# Matching an antibody to a surface of mixed polarity

A site that mixes hydrophobic and charged side chains poses a double problem: a binder must cover the nonpolar patches without stripping nearby charges of water and leaving them unpaired. The target here, a plasmid stabilization system protein from Candidatus Jettenia, presents such a surface, largely on helices with an adjoining strand.

Target sequence: MAWTIAFKKDVFKFLDKQDAKVQERIKESLRTLLACLNKGTMPQSEIDIKRLKGKRKGFMRMRIGKIRLLFKIETSLQKVTIYAINGFVAQSRINI

Starting antibody Fv: VH: QVQLQQSGPELVKPGASVKISCKASGYTFTSYFISWVKQRPGEGPEWIGRINPADGDTSSTGKFKDKATLTADKSSNTAYIHLSSLTSEDSAVYFCAREWLFGVLKYWGQGTTLTVSS VL: DIQMTQSPASLSASVGEAVTITCRLSENVIQDLAWYQQKQGKSPQLLVYRASNLAEGVPSRFSGSGSGTQFSLKINSLQPEDFGTYYCQHDFRTPFTFGGGTKLEIK

In silico complex, binder last:
């Protein structure tokens, strides 16, 4: 049984153009998140994650240095979807 | 156009050392990891390690830790693998490859054949 | 290190047939698996990344599937240019191990 990660199209293109260190830090953080989800837990001290409220209810934000990821966890589908990086890409495609 | 051009074939004796080069063009050299891959005749590829050309940071398969040293020269946009204390087990084709999204090896050099014989 | 078991080691098929190659891993790598094609005397070429995404320029007859510890590469309607050796590789964490390969011969 395995969790999956999906990226919205514009997020994927943006991520693809980041330099090696940025991509590696994002990859490590997502890998940590999925390792915890596979155990049925949430990362508490390993990565900086926050639930969002109000109009963004159901979304979560992960902070990796200066990078912010907006994502959603769909437990019934065992799927994490990345909606935005640093807000700019999200604002062009997804209101935040 | 991303291009990785490797140095020519090497024929060396056991116990010697060799340095294989990988000259990059068509992209910002310091923005992407370079991986090195070994492939012996009739066998699958074997990942040796990677280098970040921006700061020289490396990681490698433990098997190669004392065998291979990875370096990069930013002024010439060239990555290098140095192989020491050569034996017949080191006879192989060596590839450099530029990493793409999350470590995927999208752009490959043409390979360098190393032959270690007495 | 994550161990990779690729099967079959070799296979022979006719033009127009479909084939499936599998890759099993000793650990869950989520979707961090790529497929490569290698022609004799050439460097490997990327076919599929993140389990199911076709690299640019790869014909739609290729498809990747799977997640976790088991992945497949399918080639529909084989063409003469598809012969060669196919490798899986994970990029979950270093070292980025390869499978042992599948040699595909076209009848």
């Amino acid at each position: 049984m395995a969790w999956t990660i999906a990226f919205k199209k514009d997020v994927f293109k943006f991520l693809d153009k980041q330099d090696a260190k940025v991509q590696e830090r994002i990859k490590e953080s997502l890998r940590t998140l999925l390792a915890c989800l596979n155990k049925g837990t949430m990362p508490q001290s390993e990565i900086d994650i926050k639930r969002l409220k109000g109009k963004r209810k159901g979304f979560m934000r992960m902070r990796i240095g200066k990078i912010r990821l907006l994502f959603k966890i769909e437990t019934s589908l065992q799927k994490v979807t990345i909606y935005a990086i640093n807000g700019f890409v999200a604002q062009s495609r997804i209101n935040i | 156009q991303v291009q990785l051009q490797q140095s020519g074939p090497e024929l060396v004796k056991p116990g010697a050392s060799v340095k294989i080069s990988c000259k990059a063009s068509g992209y910002t050299f310091t923005s992407y990891f370079i991986s090195w891959v070994k492939q012996r005749p009739g066998e699958g590829p074997e990942w040796i390690g990677r280098i970040n050309p921006a700061d020289g940071d490396t990681s490698s398969t433990g098997k190669f830790k004392d065998k291979a040293t990875l370096t990069a020269d930013k002024s010439s946009n060239t990555a290098y693998i140095h192989l020491s204390s050569l034996t017949s087990e080191d006879s192989a084709v060596y590839f450099c490859a530029r990493e793409w999204l999350f470590g995927v090896l999208k752009y490959w050099g043409q390979g360098t054949t190393l032959t270690v014989s007495s | 290190d994550i161990q990779m078991t690729q099967s079959p080691a070799s296979l022979s098929a006719s033009v127009g047939e479909a084939v499936t190659i599998t890759c099993r891993l000793s650990e869950n790598v989520i979707q961090d698996l790529a497929w490569y094609q290698q022609k004799q005397g050439k460097s490997p070429q990327l076919l599929v990344y993140r389990a199911s995404n076709l690299a640019e320029g790869v014909p739609s007859r290729f498809s990747g599937s799977g997640s976790g510890t088991q992945f497949s590469l399918k080639i529909n309607s084989l063409q003469p240019e598809d012969f060669g050796t196919y490798y899986c590789q994970h990029d979950f964490r270093t070292p980025f191990t390869f499978g042992g390969g599948t040699k595909l011969e076209i009848k």

All structures are models, and each verdict on binding comes from computation rather than experiment. Numbering runs sequentially along each chain, not by an antibody scheme, and residues without a heavy-chain or light-chain label belong to the target. Each candidate is built on and compared with the baseline, the best design so far.

## 1. Light-chain I30L/D91Q

Light-chain I30, in CDR-L1, rests against L34, while light-chain D91, in CDR-L3, hydrogen-bonds to K27 through its backbone. The pair brings a predicted gain and becomes the baseline. The leucine reaches R31 as well as L34, and the glutamine keeps the backbone bond. Broader packing may help, but neither replacement is isolated.

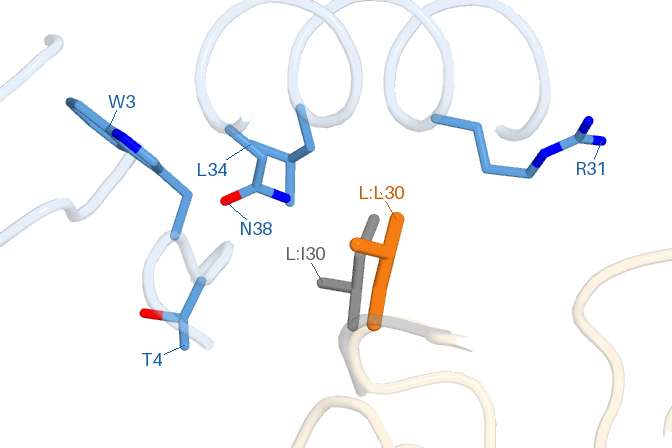
Light-chain I30L beside R31 and L34, with the old side chain gray, the new one orange and target residues blue. The close-ups each come from a single predicted structure, whose polar contacts are dashed; the discussion ignores those that don't recur across predictions.

## 2. Heavy-chain S31P/F33D

In CDR-H1, heavy-chain S31 touches D19 and shares a backbone hydrogen bond with A20; heavy-chain F33 covers A20 and E24. Computed binding falls sharply, and no reliable complex emerges. Proline may distort the loop, while aspartate would put negative charge near E24.

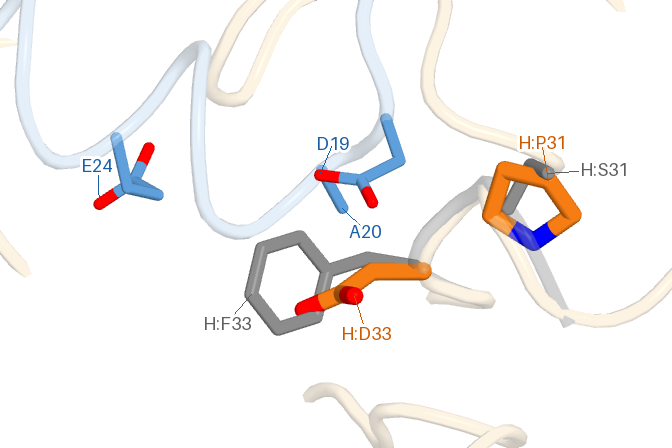
Heavy-chain S31P/F33D laid onto the baseline pose, near D19, A20 and E24.

## 3. Heavy-chain L101W, light-chain L30F/D32N

Heavy-chain L101, in CDR-H3, lies against F12 and L15. Light-chain L30 meets R31 and L34, and light-chain D32 grazes K27 and R31. The candidate ranks far lower. Its placement is uncertain, so contacts cannot show which replacement is responsible.

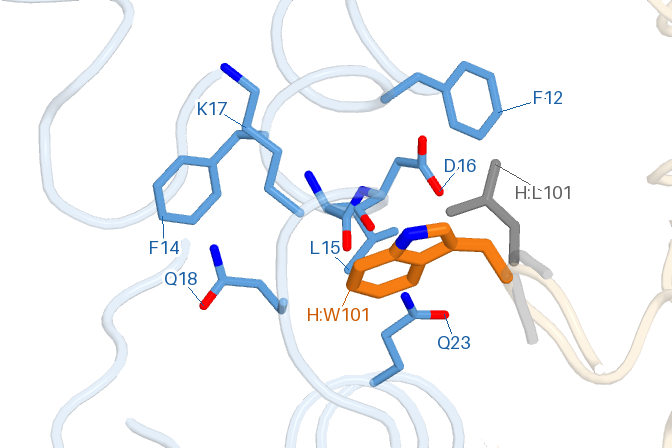
Heavy-chain L101W superimposed on the baseline pose, near F12, L15 and D16.

## 4. Light-chain L30F

This replacement now comes alone, at the leucine touching R31 and L34. It is predicted to strengthen binding and is carried forward. The phenylalanine contacts L34 and N38, plausibly covering more of that helix. Candidate 3's loss therefore seems to involve its other replacements.

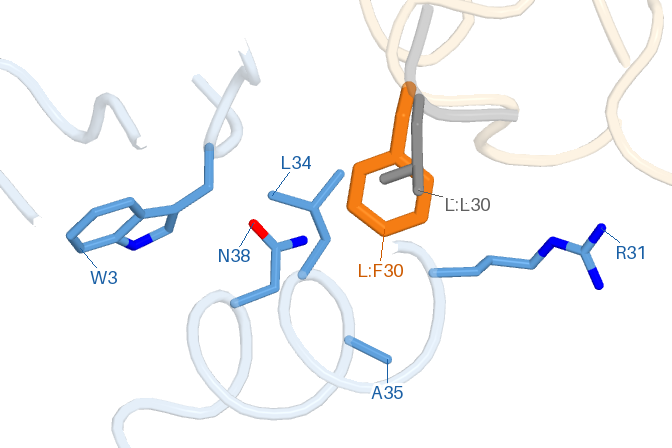
Light-chain L30F with R31, L34 and N38.

## 5. Heavy-chain N52D/D55I, light-chain F96L

In CDR-H2, heavy-chain N52 brushes K21 and heavy-chain D55 forms a salt bridge with it. Light-chain F96 only skims K27. A large predicted loss follows, with no dependable pose. Isoleucine cannot keep the salt bridge, which may contribute.

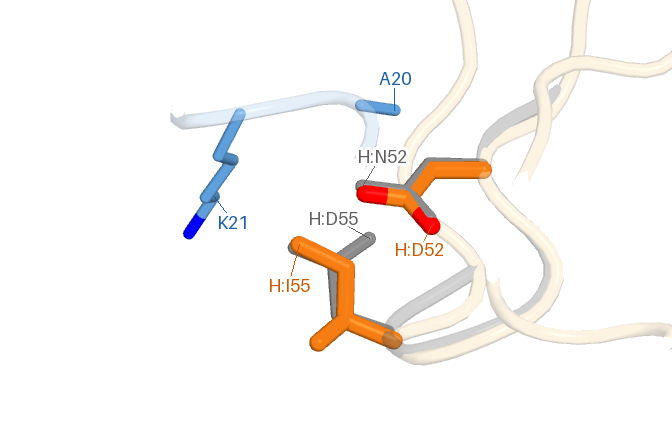
Heavy-chain N52D/D55I placed on the baseline pose, beside A20 and K21.

## 6. Heavy-chain S31D/F102L

Heavy-chain S31 adjoins D19 and A20, while heavy-chain F102, in CDR-H3, nestles among F7, L15, Q23, I26 and K27. The candidate is expected to be a much weaker binder. The backbone hydrogen bonds survive, but the leucine loses F7, L15 and I26, and the aspartate sits close to D19. Lost hydrophobic contact and charge repulsion are both plausible causes.

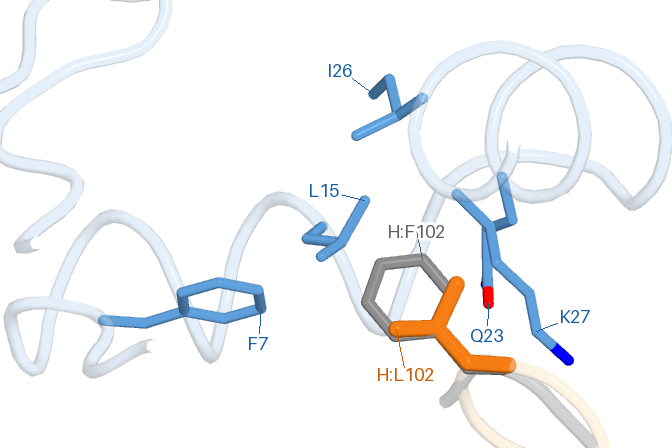
Heavy-chain F102L among F7, L15, Q23, I26 and K27.

## 7. Heavy-chain L101W

The leucine at this position touches F12, L15 and D16. With tryptophan, computed binding goes down. The indole trades D16 for F7, while heavy-chain F102 loses I26 and light-chain R50 loses F12. The larger ring apparently disturbs its neighbours' packing.

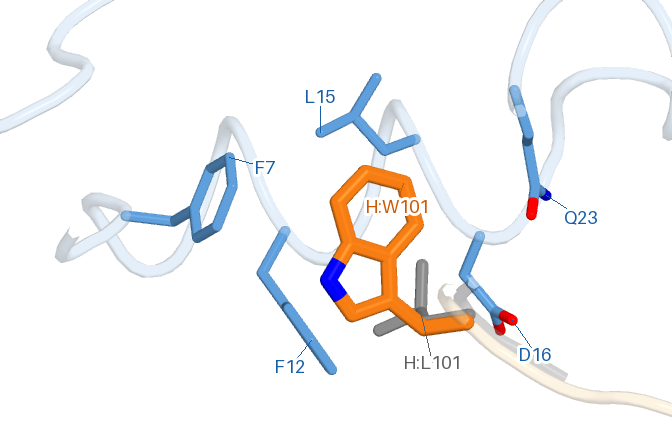
Heavy-chain L101W with F7, F12, L15 and D16.

## 8. Heavy-chain L101F, light-chain N28S

The same leucine, against F12, L15 and D16, changes together with light-chain N28, which lightly touches A2 and N38. This candidate ranks lower. The serine makes no lasting contact. The phenylalanine reaches F7, but light-chain R50 again loses F12, suggesting that a ring here competes for occupied space.

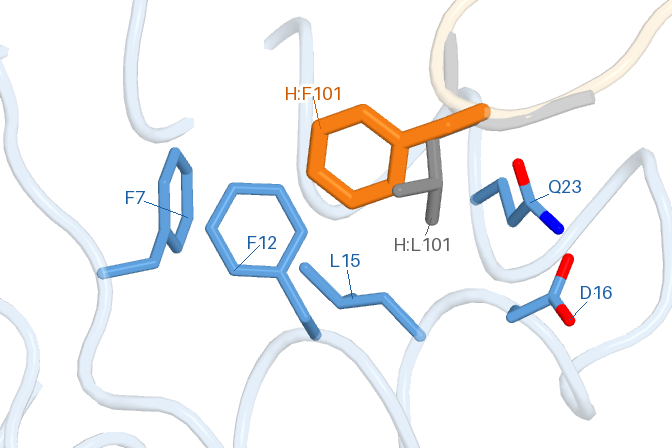
Heavy-chain L101F beside F7, F12 and L15.

## 9. Heavy-chain L101M, light-chain N28L

The replacements again affect the leucine on F12, L15 and D16 and the peripheral asparagine near A2 and N38. Predicted binding weakens greatly, and the model finds no convincing arrangement. Methionine is close to leucine in size, so bulk alone is an unlikely explanation; the cause remains unresolved.

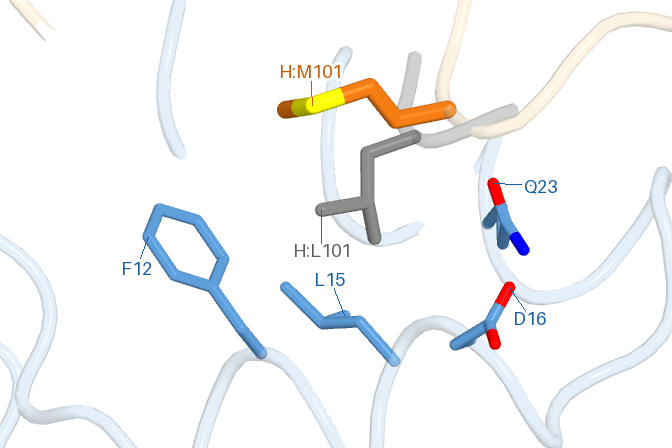
Heavy-chain L101M overlaid on the baseline pose, near F12, L15 and D16.

## 10. Light-chain Y49L/R50F

Both residues contact F12, light-chain Y49 from the framework and light-chain R50 from CDR-L2. The arginine also touches F7 and hydrogen-bonds to the I5 backbone. The result is a predicted loss. The leucine keeps F12 and the phenylalanine lies on I5 and F7, but the hydrogen bond disappears. That may outweigh a new salt bridge between light-chain D32 and R31.

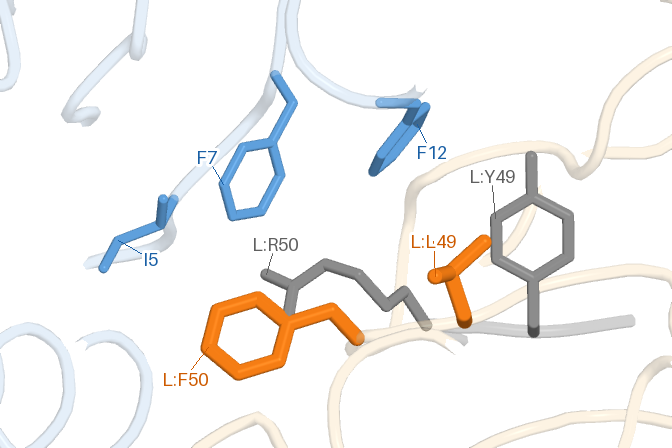
Light-chain Y49L/R50F with I5, F7 and F12.

## 11. Heavy-chain S31D/L101R, light-chain F30L

Heavy-chain S31 meets D19 and A20, heavy-chain L101 meets F12, L15 and D16, and light-chain F30 meets L34 and N38. The candidate ranks far lower and adopts a different pose. The arginine pairs with D16 but leaves the hydrophobic patch, the aspartate has no stable contact, and the leucine moves to the target's K27 and L30. The new salt bridge apparently cannot repay the lost packing.

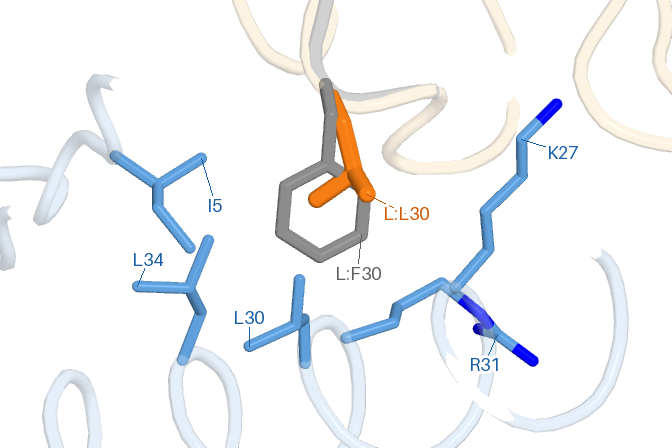
Light-chain F30L, with the old binder laid onto the new pose, near target K27, L30 and L34.

## 12. Light-chain Y49L/Q91D

Light-chain Y49 leans on F12, and light-chain Q91 bonds to K27 through its backbone. Computed binding drops. The restored aspartate adds a salt bridge with K27, but the leucine slips away from the target. Losing the aromatic contact may cost more than the ion pair returns, though the two effects are not separated.

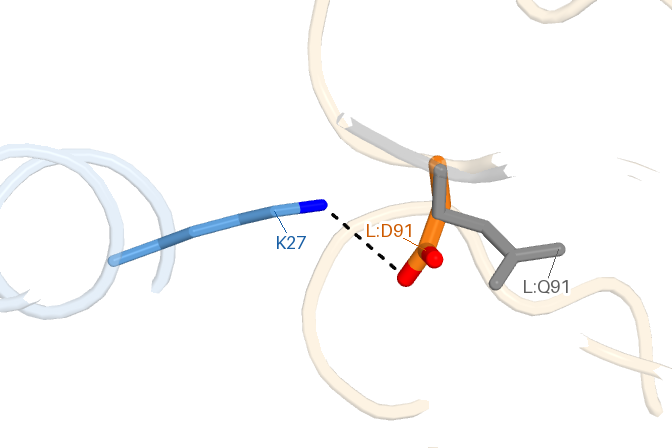
Light-chain Q91D beside K27.

## 13. Light-chain F92W

In CDR-L3, light-chain F92 lies along R31 and hydrogen-bonds to it through the backbone. Predicted binding is essentially unchanged, and the baseline stays. Tryptophan keeps both interactions and adds L34, while heavy-chain F33 loses E24; these shifts may cancel.

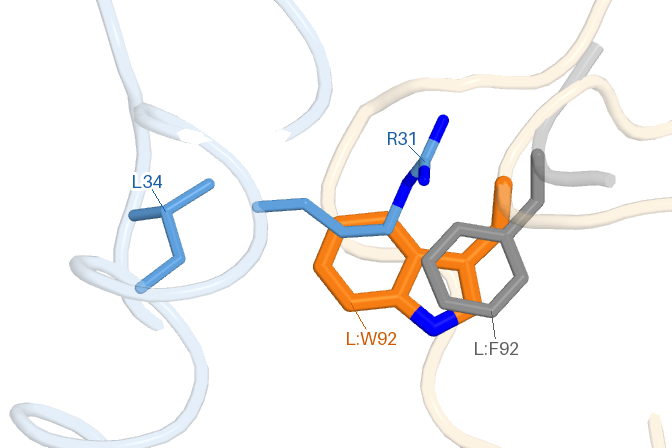
Light-chain F92W with R31 and L34.

## 14. Heavy-chain Y32K/F33Y/N52Y

Heavy-chain Y32 hydrogen-bonds to the D16 backbone, heavy-chain F33 covers A20 and E24, and heavy-chain N52 just reaches K21. The candidate is expected to be a stronger binder and becomes the baseline.

The lysine bonds to the backbones of D16 and Q18. Heavy-chain Y33 keeps the ring's packing and adds hydrogen bonds to K21 and E24, while heavy-chain Y52 covers A20 and K21. The salt bridge to K21 passes from heavy-chain D55 to heavy-chain D57, and light-chain D32 pairs with R31. Combining packing with polar bonds probably suits this charged helix, but the credit belongs to the set.

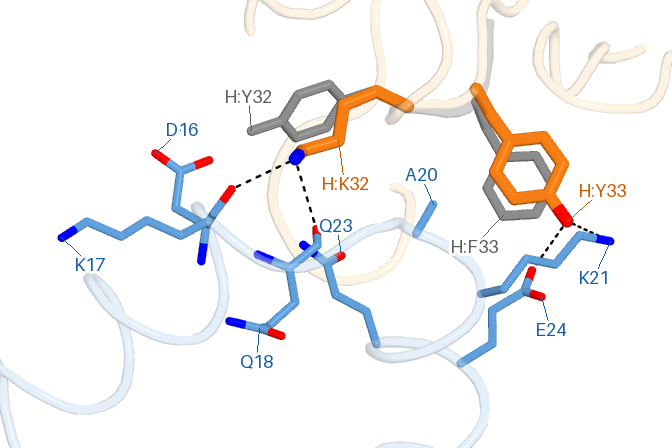
Heavy-chain Y32K/F33Y with D16, Q18, A20, K21 and E24.

## 15. Heavy-chain S31N/Y52E/F102D

Heavy-chain S31 contacts D19 and A20, heavy-chain Y52 covers A20 and K21, and heavy-chain F102 sits among F7, L15, Q23 and K27. The predicted loss is large, with no trustworthy pose. Putting a carboxylate into the phenylalanine's partly hydrophobic niche is one likely cost.

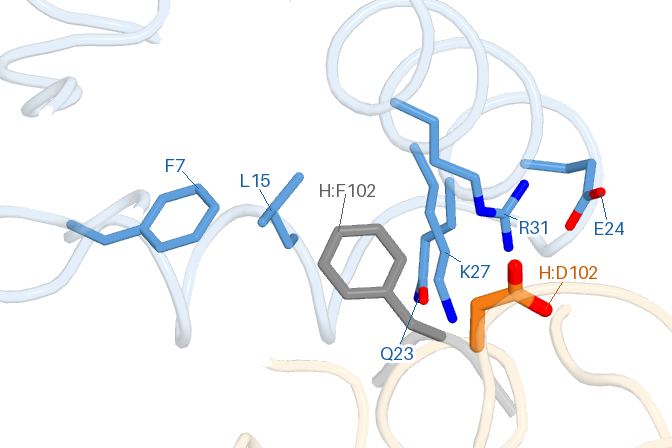
Heavy-chain F102D laid onto the baseline pose, near F7, L15, Q23 and K27.

## 16. Light-chain F92W

This replacement of the ring on R31 returns in the updated baseline. Here it is predicted to weaken binding. Tryptophan holds R31 without adding L34. Light-chain D32 loses its salt bridge with R31, heavy-chain Y33 loses its hydrogen bond to E24, and heavy-chain E99 approaches that like-charged residue. The effect seems to depend on the surrounding polar network.

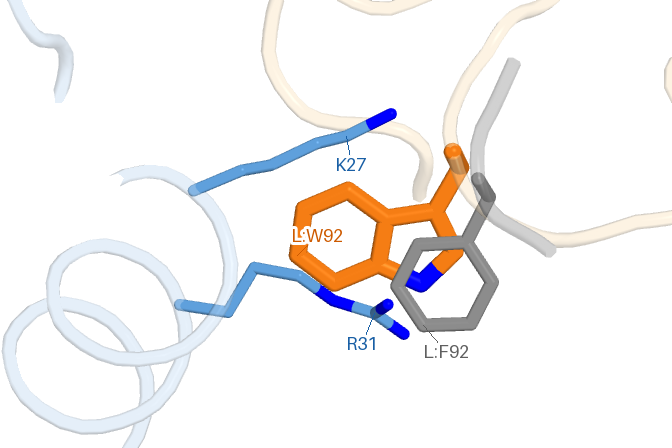
Light-chain F92W beside K27 and R31.

## 17. Heavy-chain Y33K/Y52E, light-chain Q31Y

The two heavy-chain tyrosines together engage A20, K21 and E24, while light-chain Q31 touches T4 and hydrogen-bonds to the I5 backbone. Computed binding goes down steeply, leaving no credible complex. The new charges look complementary to E24 and K21, but may be poor substitutes for ring packing; the light-chain replacement could also contribute.

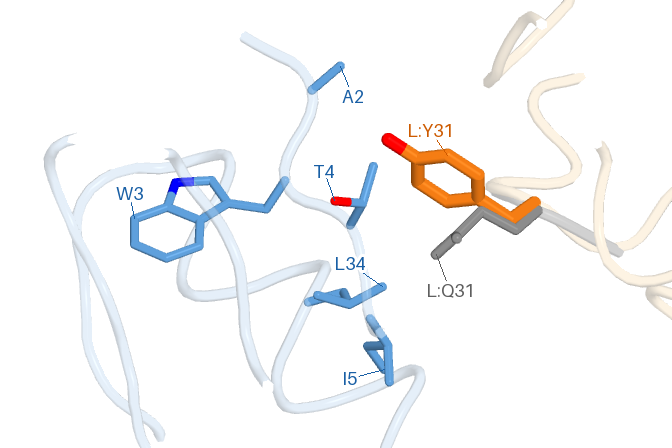
Light-chain Q31Y superimposed on the baseline pose, near T4 and I5.

## What the target asks of a binder

Candidate 14 is the best design overall, ranking far above the start with a confidently modelled interface. It carries heavy-chain Y32K/F33Y/N52Y and light-chain I30F/D91Q.

Final sequence: VH: QVQLQQSGPELVKPGASVKISCKASGYTFTSKYISWVKQRPGEGPEWIGRIYPADGDTSSTGKFKDKATLTADKSSNTAYIHLSSLTSEDSAVYFCAREWLFGVLKYWGQGTTLTVSS VL: DIQMTQSPASLSASVGEAVTITCRLSENVFQDLAWYQQKQGKSPQLLVYRASNLAEGVPSRFSGSGSGTQFSLKINSLQPEDFGTYYCQHQFRTPFTFGGGTKLEIK

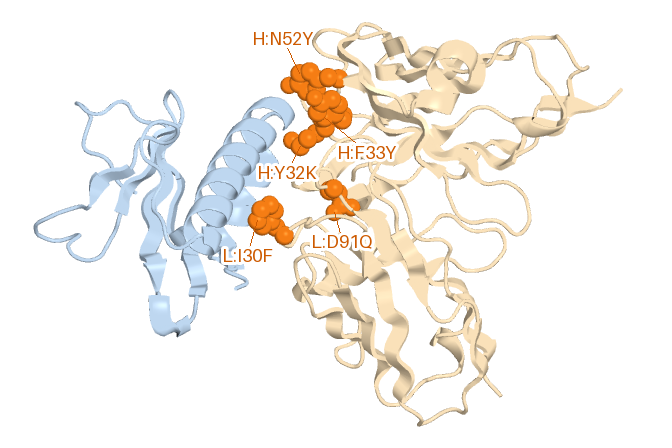
The final complex, with the target pale blue, the binder pale orange and side chains that differ from the start as orange spheres.

On the hydrophobic patch of F7, F12 and L15, the predictions favor keeping heavy-chain L101 and F102 and light-chain Y49. At L34 they prefer phenylalanine to leucine in light-chain position 30, the only gain traced to a single replacement. Along the strand, they favor retaining light-chain Q31 and R50, both hydrogen-bonded to the I5 backbone.

Around A20, K21 and E24, they favor tyrosines at heavy-chain 33 and 52, accompanied by lysine at heavy-chain 32 and a small, neutral serine at heavy-chain 31. Modelled salt bridges complete the interface: heavy-chain R50 with E24, heavy-chain D57 with K21, heavy-chain R98 with D16, and light-chain D32 with R31.

The predictions discourage tryptophan at heavy-chain 101 or light-chain 92. Less directly, since these changes come in groups, they also disfavor an acid beside D19 and the exchange of well-packed side chains for charged ones, even when an opposite charge lies nearby.